# Reading mutations at a minibinder–endoglucanase interface

The target was endoglucanase from Mytilus edulis.

Target sequence: NQKCSGNPRRYNGKSCASTTNYHDSHKGACGCGPASGDAQFGWNAGSFVAAASQMYFDSGNKGWCGQHCGQCIKLTTTGGYVPGQGGPVREGLSKTFMITNLCPNIYPNQDWCNQGSQYGGHNKYGYELHLDLENGRSQVTGMGWNNPETTWEVVNCDSEHNHDHRTPSNSMYGQCQCAHQ

Starting minibinder sequence: MKYTKEDYEQVLKLLEGAADAIPNAPESQRAYIGRLVKMLGDTLEETPELEELAREAYAIAEVLFAPRKVKDPEKVVRDLRELIEKLRRKL

This is the structural model for those sequences.
Amino acid sequence: NQKCSGNPRRYNGKSCASTTNYHDSHKGACGCGPASGDAQFGWNAGSFVAAASQMYFDSGNKGWCGQHCGQCIKLTTTGGYVPGQGGPVREGLSKTFMITNLCPNIYPNQDWCNQGSQYGGHNKYGYELHLDLENGRSQVTGMGWNNPETTWEVVNCDSEHNHDHRTPSNSMYGQCQCAHQ
Amino acid sequence: MKYTKEDYEQVLKLLEGAADAIPNAPESQRAYIGRLVKMLGDTLEETPELEELAREAYAIAEVLFAPRKVKDPEKVVRDLRELIEKLRRKL
């Protein structure tokens, strides 16, 4: 079922990422919500945004304003998935997600979001990066994505936003507290 | 236990870093730390012999969720560090 291979897993010369999806209403670790309270901005709940696995987010540090907050990651499906944990999807579908949150290496996330050096720099399934994709408006499941295996690359947020407005712009990220750290 | 000693140690390293941030954390960061501590509590609650520590985690998280400045941030840091140490001794 997995198309990526090697350690860490690669596909057609590109680095691979595992994915899951989540829905909560809480402000994420990049501070994308009002200064007081626990709520996220409405655009965060409905956009292509993601929680990045611990080591990518902040190198295993304090879990707030990681170095890649606001960074846009283009995910491209391989057609594969982790057996028993996802489902098939057509290869070559791409969507771009902005990192606005942390997928911490705390239960129940350890299998996906722990890429510490003691595990060889990849999670249990062989991926150096995991993105937990916001699904508060069914924006992920509505595409038929069921925890697909992807390749990933860093891209320019505004360029992607101009192509598909569901990817946030840099000015939208500017509303987040961690944009001013 | 359902989770390995190594899994817990990684969580505790994260929370030690978070504890260091509490005295100077703005409200949003403090609330986020509270959610991390609550996640530890949920983890501990899954293991019956650690249920008392789960209650301690939840109590700390409730203080961190407070909508205003924490009245005694140094006590919250001490409580969190003590919880971390108690858990390490049981591992």
């Amino acid at each position: 079922n997995q198309k990526c291979s090697g350690n860490p897993r690669r596909y057609n010369g590109k680095s691979c990422a595992s994915t899951t999806n989540y829905h909560d209403s809480h402000k994420g670790a990049c501070g994308c919500g009002p200064a007081s309270g626990d709520a996220q901005f409405g655009w965060n709940a409905g956009s292509f945004v993601a929680a990045a696995s611990q080591m990518y987010f902040d190198s295993g540090n304090k879990g707030w304003c990681g170095q890649h907050c606001g960074q846009c990651i283009k995910l491209t499906t391989t057609g594969g998935y982790v057996p028993g944990q996802g489902g098939p999807v057509r290869e070559g579908l791409s969507k771009t997600f902005m990192i606005t949150n942390l997928c911490p290496n705390i239960y129940p996330n350890q299998d996906w979001c722990n890429q510490g050096s003691q595990y060889g720099g990849h999670n249990k399934y062989g991926y150096e990066l995991h993105l937990d994709l916001e699904n508060g408006r069914s924006q992920v499941t509505g595409m038929g994505w069921n925890n697909p295996e992807t390749t990933w690359e860093v891209v320019n947020c505004d360029s992607e936003h101009n192509h598909d407005h569901r990817t946030p712009s840099n000015s939208m990220y500017g509303q987040c507290q961690c944009a001013h750290q | 236990m359902k989770y390995t000693k190594e899994d817990y140690e990684q969580v505790l390293k994260l929370l030690e870093g978070a504890a260091d941030a509490i005295p100077n954390a703005p409200e949003s960061q403090r609330a986020y730390i509270g959610r991390l501590v609550k996640m530890l509590g949920d983890t501990l609650e899954e293991t019956p012999e650690l249920e008392e520590l789960a209650r301690e985690a939840y109590a700390i998280a409730e203080v961190l969720f407070a909508p205003r400045k924490v009245k005694d941030p140094e006590k919250v840091v001490r409580d969190l560090r003590e919880l971390i140490e108690k858990l390490r001794r049981k591992l």

Every structure and effect on binding described here was computed, not measured in an experiment.

## 1. Y3M, Q10L and R35W

In the starting binder, the first reference, loop residue Y3 rested on target Y107, and Q10 in helix 1 hydrogen-bonded to target N114 and Q118. R35 in helix 2 touched target H26, bonded to the K27 backbone and formed a salt bridge with D38. With Y3M, Q10L and R35W introduced, the predicted verdict for binding was severe impairment.

The variant could not be placed reliably on the target and was dropped. Losing polar partners may have hurt, but no single mutation could be blamed.

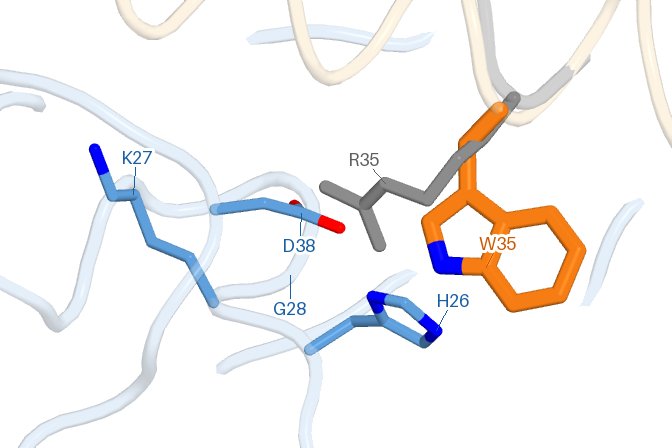
R35W, with the old side chain in gray, the new in orange, and target H26, K27, G28 and D38 in blue. Only one of the repeated predictions is pictured each time, with dashes for its possible hydrogen bonds; the text goes by what most predictions agree on, which may be fewer bonds.

## 2. Q10N, L14N and L36W

This variant shortened Q10 and replaced two leucines: L14 in helix 1, against target Q54, K62 and I106, and L36 in helix 2, against target P104 and I106. In the prediction, it performed far worse than the reference.

No dependable complex emerged. A polar asparagine and a bulky tryptophan may both have been poor matches for the hydrophobic surface around target I106.

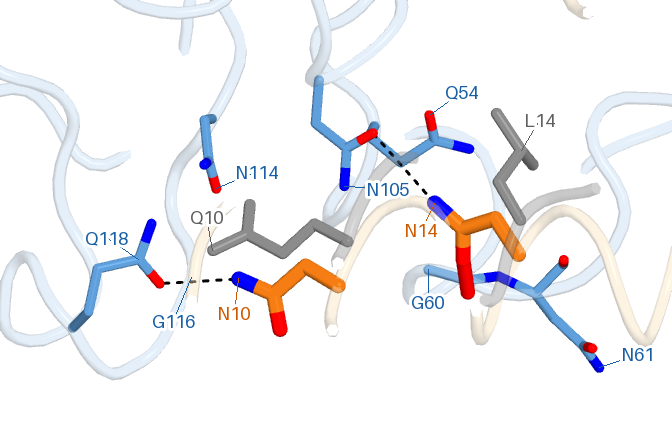
L14N and Q10N, with target Q54, N61, N105, N114 and Q118.

## 3. Y3W

Y3W alone enlarged the binder ring that lay on target Y107. The mutation was expected to weaken the complex greatly.

The binding geometry became uncertain, leaving no contacts to interpret. Perhaps the larger indole did not fit beside the target loop.

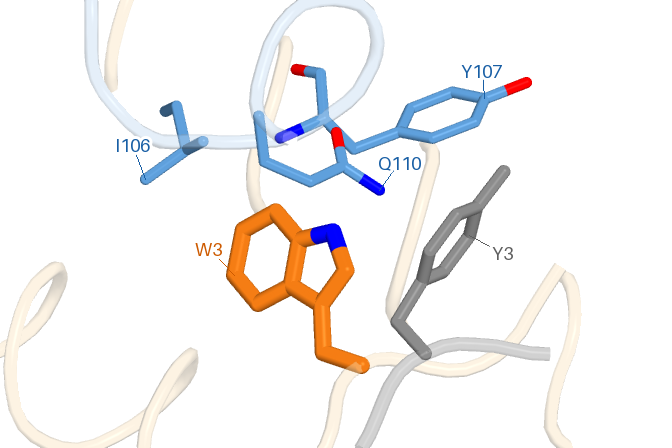
Y3W beside target I106, Y107 and Q110.

## 4. Q29Y

Binder Q29, in helix 2, leaned on target W64. When Q29Y was introduced, the computed verdict was a large loss of binding.

Again there was no trustworthy arrangement. An aromatic ring can stack on tryptophan, but this site may have needed a slimmer, more flexible side chain.

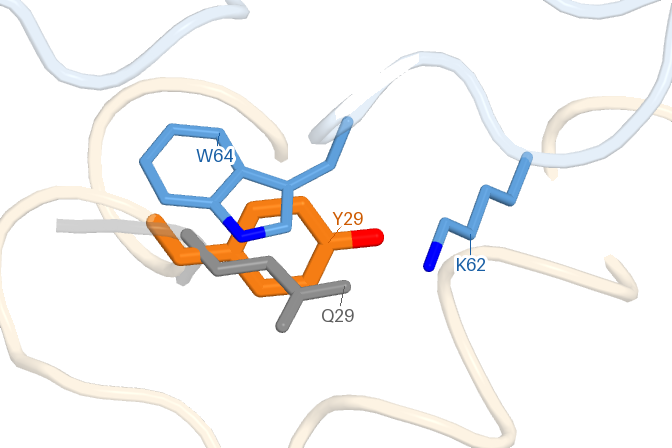
Q29Y near target K62 and W64.

## 5. Q10L, Q29F and R35Y

More hydrophobic residues replaced the binder's partners for target N114 and Q118 (Q10), W64 (Q29), and H26, K27 and D38 (R35). The modelled variant fared far worse than the reference, still the starting design.

Its position on the target was unresolved. The ring at 29 echoed Q29Y, although losing the R35 charge or the Q10 amide could also have mattered.

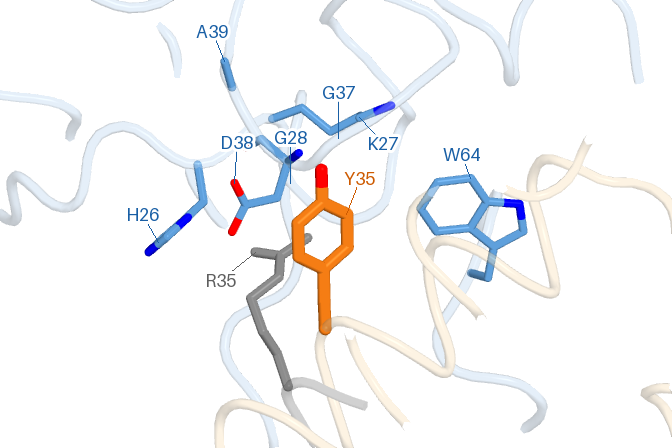
R35Y among target H26, K27, D38 and W64.

## 6. Q29R, A31M and F65R

Of these binder positions, only Q29 had a steady partner, target W64; A31 in helix 2 and F65 in helix 3 had none. Together, Q29R, A31M and F65R were expected to strengthen the complex greatly, and the variant became the reference.

R29 stayed on target W64, M31 covered target G37 and D38, and R65 grazed target H26 and D38, while L14 left target I106. Added packing and positive charge near the aspartate plausibly helped, though this comparison could not divide the credit.

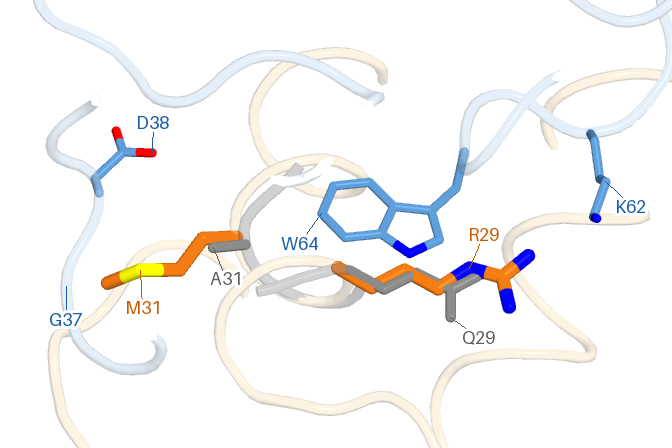
Q29R and A31M, with target G37, D38, K62 and W64.

## 7. R65S

R65S removed the binder arginine that skimmed target H26 and D38. The predicted verdict was impaired binding, so R65 stayed.

Serine made no lasting contact, and binder E46 lost its hydrogen bond to target Y107. Because charges attract at a distance, the arginine probably contributed more than its light touch suggested.

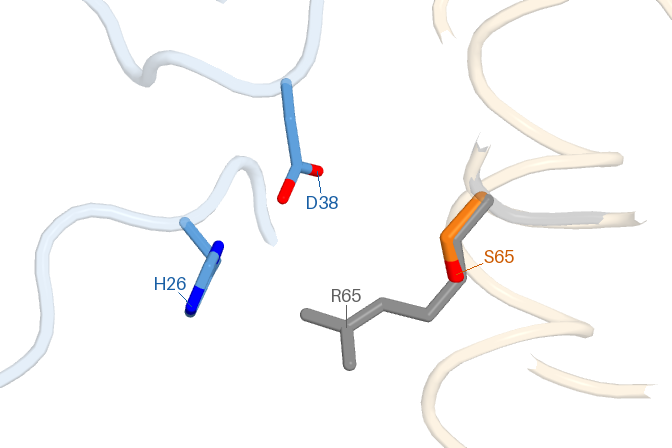
R65S opposite target H26 and D38.

## 8. R29E, Y32S and T43S

Along helix 2, R29 met target W64, Y32 spread over target G28, A29, G63, W64 and L102, and T43 met target Y107. The triple variant was predicted to perform on par with the reference and was not kept.

S32 touched only target W64, and S43 held its contact. E29 remained on target W64 and added a salt bridge to K62, which may have offset the lost tyrosine packing.

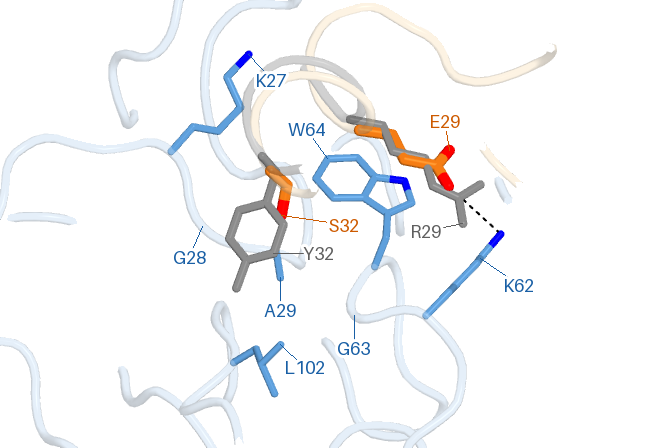
Y32S and R29E, with target A29, K62, W64 and L102.

## 9. S28W

Binder S28, in helix 2, hydrogen-bonded to target K27, Q177 and the A35 backbone, and touched W64. S28W was expected to leave the complex about as strong, and serine was retained.

Tryptophan lay against target K27, G31, C65, Q177 and C178, with a backbone-to-backbone bond to A35. Broader packing apparently made up for lost side-chain hydrogen bonds.

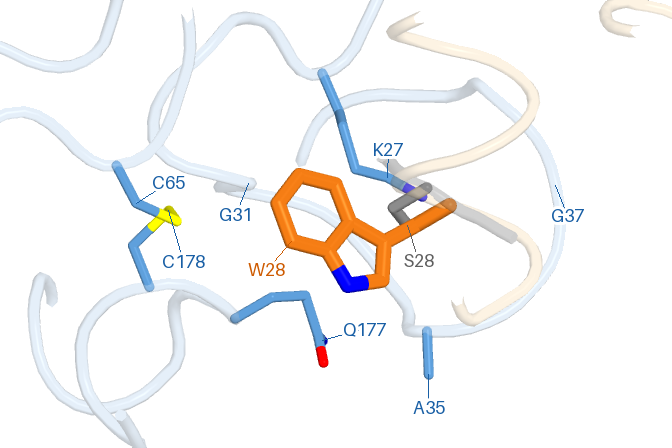
S28W among target K27, A35, C65, Q177 and C178.

## 10. D7H, E27T and Y32M

D7 in helix 1 touched target Q110. In helix 2, E27 touched target S36 and bonded to the G37 backbone, while Y32 covered the patch around target W64. With all three mutated, the computed verdict was much poorer binding.

H7 gained hydrogen bonds to target N114 and the N105 backbone, but binder Q10 lost its bonds to those residues, suggesting competition. T27 merely touched target G37, and M32 kept only target W64 and L102, so several losses may have added up.

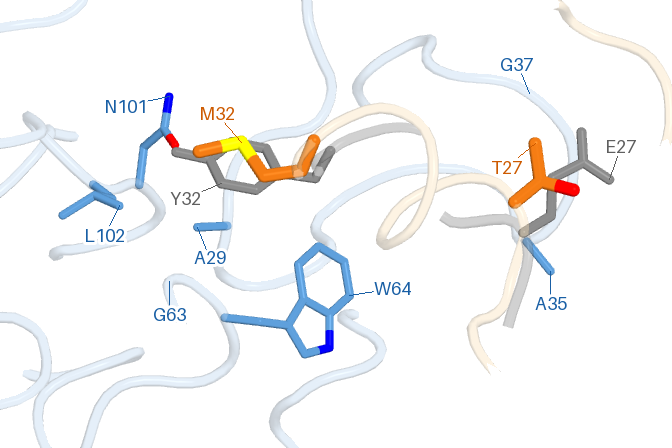
Y32M and E27T, with target A29, G37, W64 and L102.

## 11. Y32H

Y32H alone shrank the binder ring spanning target G28, A29, G63, W64 and L102. Against the target, this variant was predicted to do worse than the reference.

Histidine retained target A29 and W64 and bonded to the G63 backbone. In this background, the new bond seemingly did not repay the reduced packing.

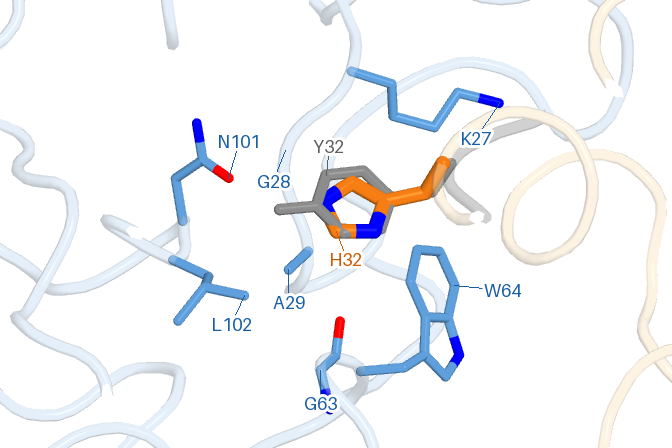
Y32H among target A29, G63, W64 and L102.

## 12. M31R

M31R put a positive charge where binder methionine lay across target G37 and D38. It was expected to leave binding essentially unchanged, and M31 remained.

Arginine covered the same residues without forming a salt bridge. That suggested the reach of a long side chain mattered more here than its charge.

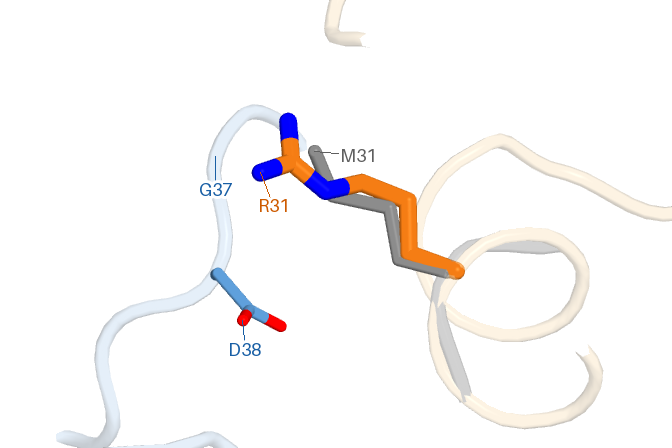
M31R over target G37 and D38.

## 13. T4Y, E6Y and M31H

Binder loop residue T4 had no regular partner, E6 in helix 1 touched target Q118, and M31 covered target G37 and D38. Once these mutations were introduced, the predicted verdict was weaker binding.

Y4 found no steady contact, Y6 met target Y107, and H31 reached only target G37. Losing the contact with target D38 was one possible cause; another was the broken bond between binder Q10 and target N114.

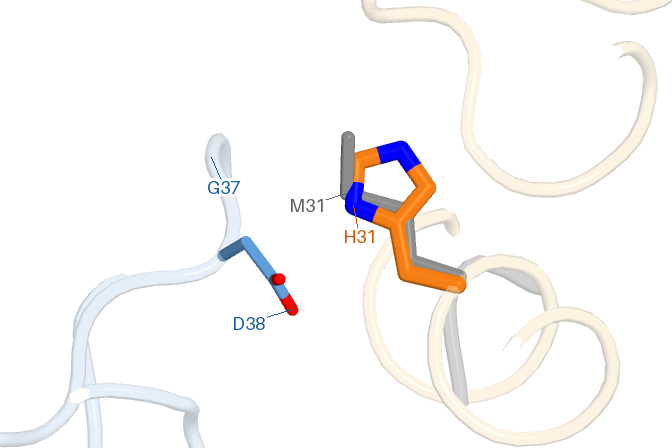
M31H beside target G37 and D38.

## 14. E6S, S28L and E46L

Binder E6 touched target Q118, S28 bonded to target K27, A35 and Q177, and E46 in helix 2 bonded to target Y107. With serine at 6 and leucines at 28 and 46, the modelled variant performed far worse than the reference.

No credible binding mode appeared. Leucine side chains cannot hydrogen-bond, and L28 may have lacked tryptophan's compensating surface, but the effects were not separable.

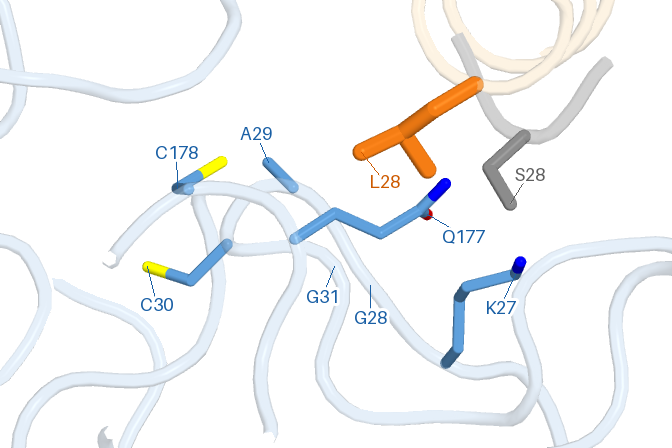
S28L near target K27, G31, Q177 and C178.

## 15. Q10N, R29Q and Y32T

In the reference, Q10 bonded to target N105 and N114, while R29 and Y32 shared the region around target W64. Q10N, R29Q and Y32T were expected to weaken the complex.

N10 only brushed target N105, N114, G116 and S117. Q29 kept target W64, and T32 touched target A29 and W64. The shorter side chains at 10 and 32 probably fell short of former partners.

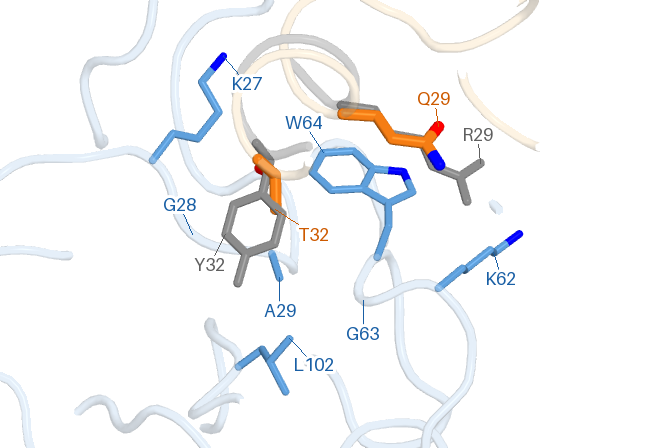
Y32T and R29Q, with target A29, K62, W64 and L102.

## 16. Y3A, V11T and A18Q

Binder Y3 lay on target Y107 and Q110. In helix 1, V11 touched target I106 and A18 had no stable contact. The variant was computed to perform slightly better than the reference and replaced it.

A3 still touched target Y107, T11 kept target I106, and Q18 bonded to the target K62 backbone. Binder M1 gained a backbone bond to target Y107. These additions may have narrowly outweighed losses that included Q10's bond to target N114.

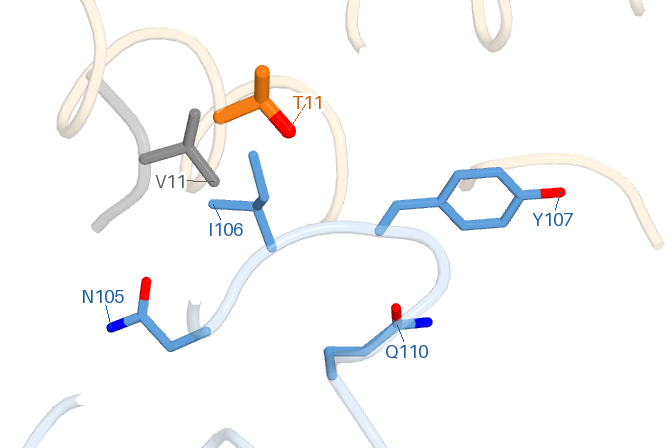
V11T near target N105, I106, Y107 and Q110.

## 17. Y32N

In the new reference, binder Y32 contacted target A29, W64 and L102. Y32N was expected to leave the complex about as stable and was not adopted.

Asparagine touched target W64 and, like histidine earlier, bonded to the G63 backbone. Tyrosine now covered less of the target, so there may have been less to lose, though the contacts did not fully explain the difference.

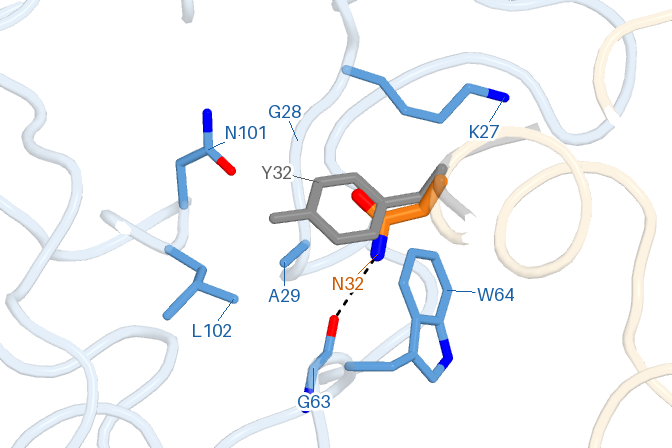
Y32N among target A29, G63, W64 and L102.

## 18. L14F

Binder L14 now sat against target N61 and I106. With L14F introduced, the predicted verdict was a slight improvement, and the mutation was kept.

Phenylalanine met target G63 and I106, and binder R29 gained a bond to the target K62 backbone, while binder M39 left target P104. The larger hydrophobic side chain probably filled this space a little better.

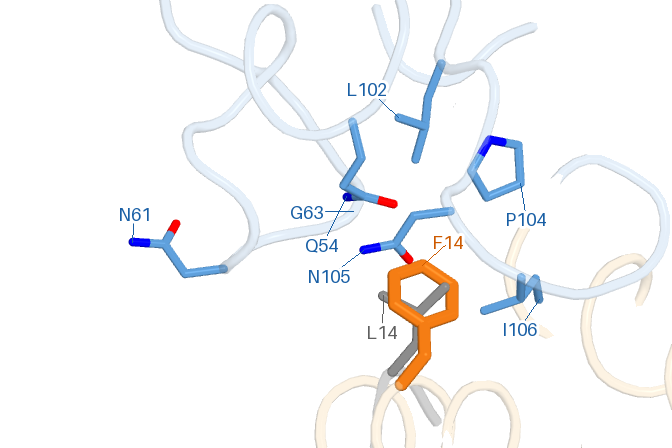
L14F among target N61, G63, P104 and I106.

## What the predictions favored

The best design carried Y3A, V11T, L14F, A18Q, Q29R, A31M and F65R. Its interface was confidently modelled, and its predicted binding was far better than the start's.

Final sequence: MKATKEDYEQTLKFLEGQADAIPNAPESRRMYIGRLVKMLGDTLEETPELEELAREAYAIAEVLRAPRKVKDPEKVVRDLRELIEKLRRKL

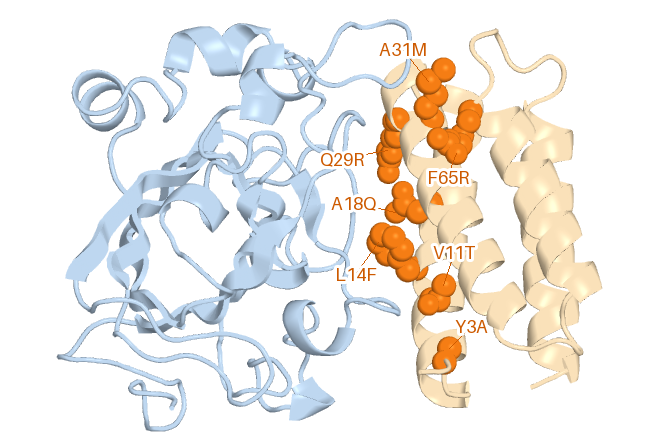
The final complex, with the target in pale blue, the binder in pale orange and side chains that differ from the start as orange spheres.

Around target H26, G37 and D38, the predictions favored long side chains and positive charge. Binder R35 and R65 both ended in salt bridges with target D38, while methionine or arginine at 31 supplied packing. Nearby, binder 28 worked as a hydrogen-bonding serine or a broadly packing tryptophan.

At target W64, they favored a flexible, nonaromatic residue at binder 29 and tyrosine at 32, although asparagine matched tyrosine in one background. Target I106 was covered by binder F14, T11 and M39, and target Y107 by binder M1, A3, D7, T43 and E46. Glutamines at binder 10 and 18 had the reach to hydrogen-bond to target N105 and the K62 backbone.

Single mutations argued against tryptophan at binder 3, tyrosine at 29, histidine at 32 and serine at 65. The predictions also disfavored shortening Q10 or replacing Q10, R35 or E46 with hydrophobic residues, though those changes were only tested alongside others.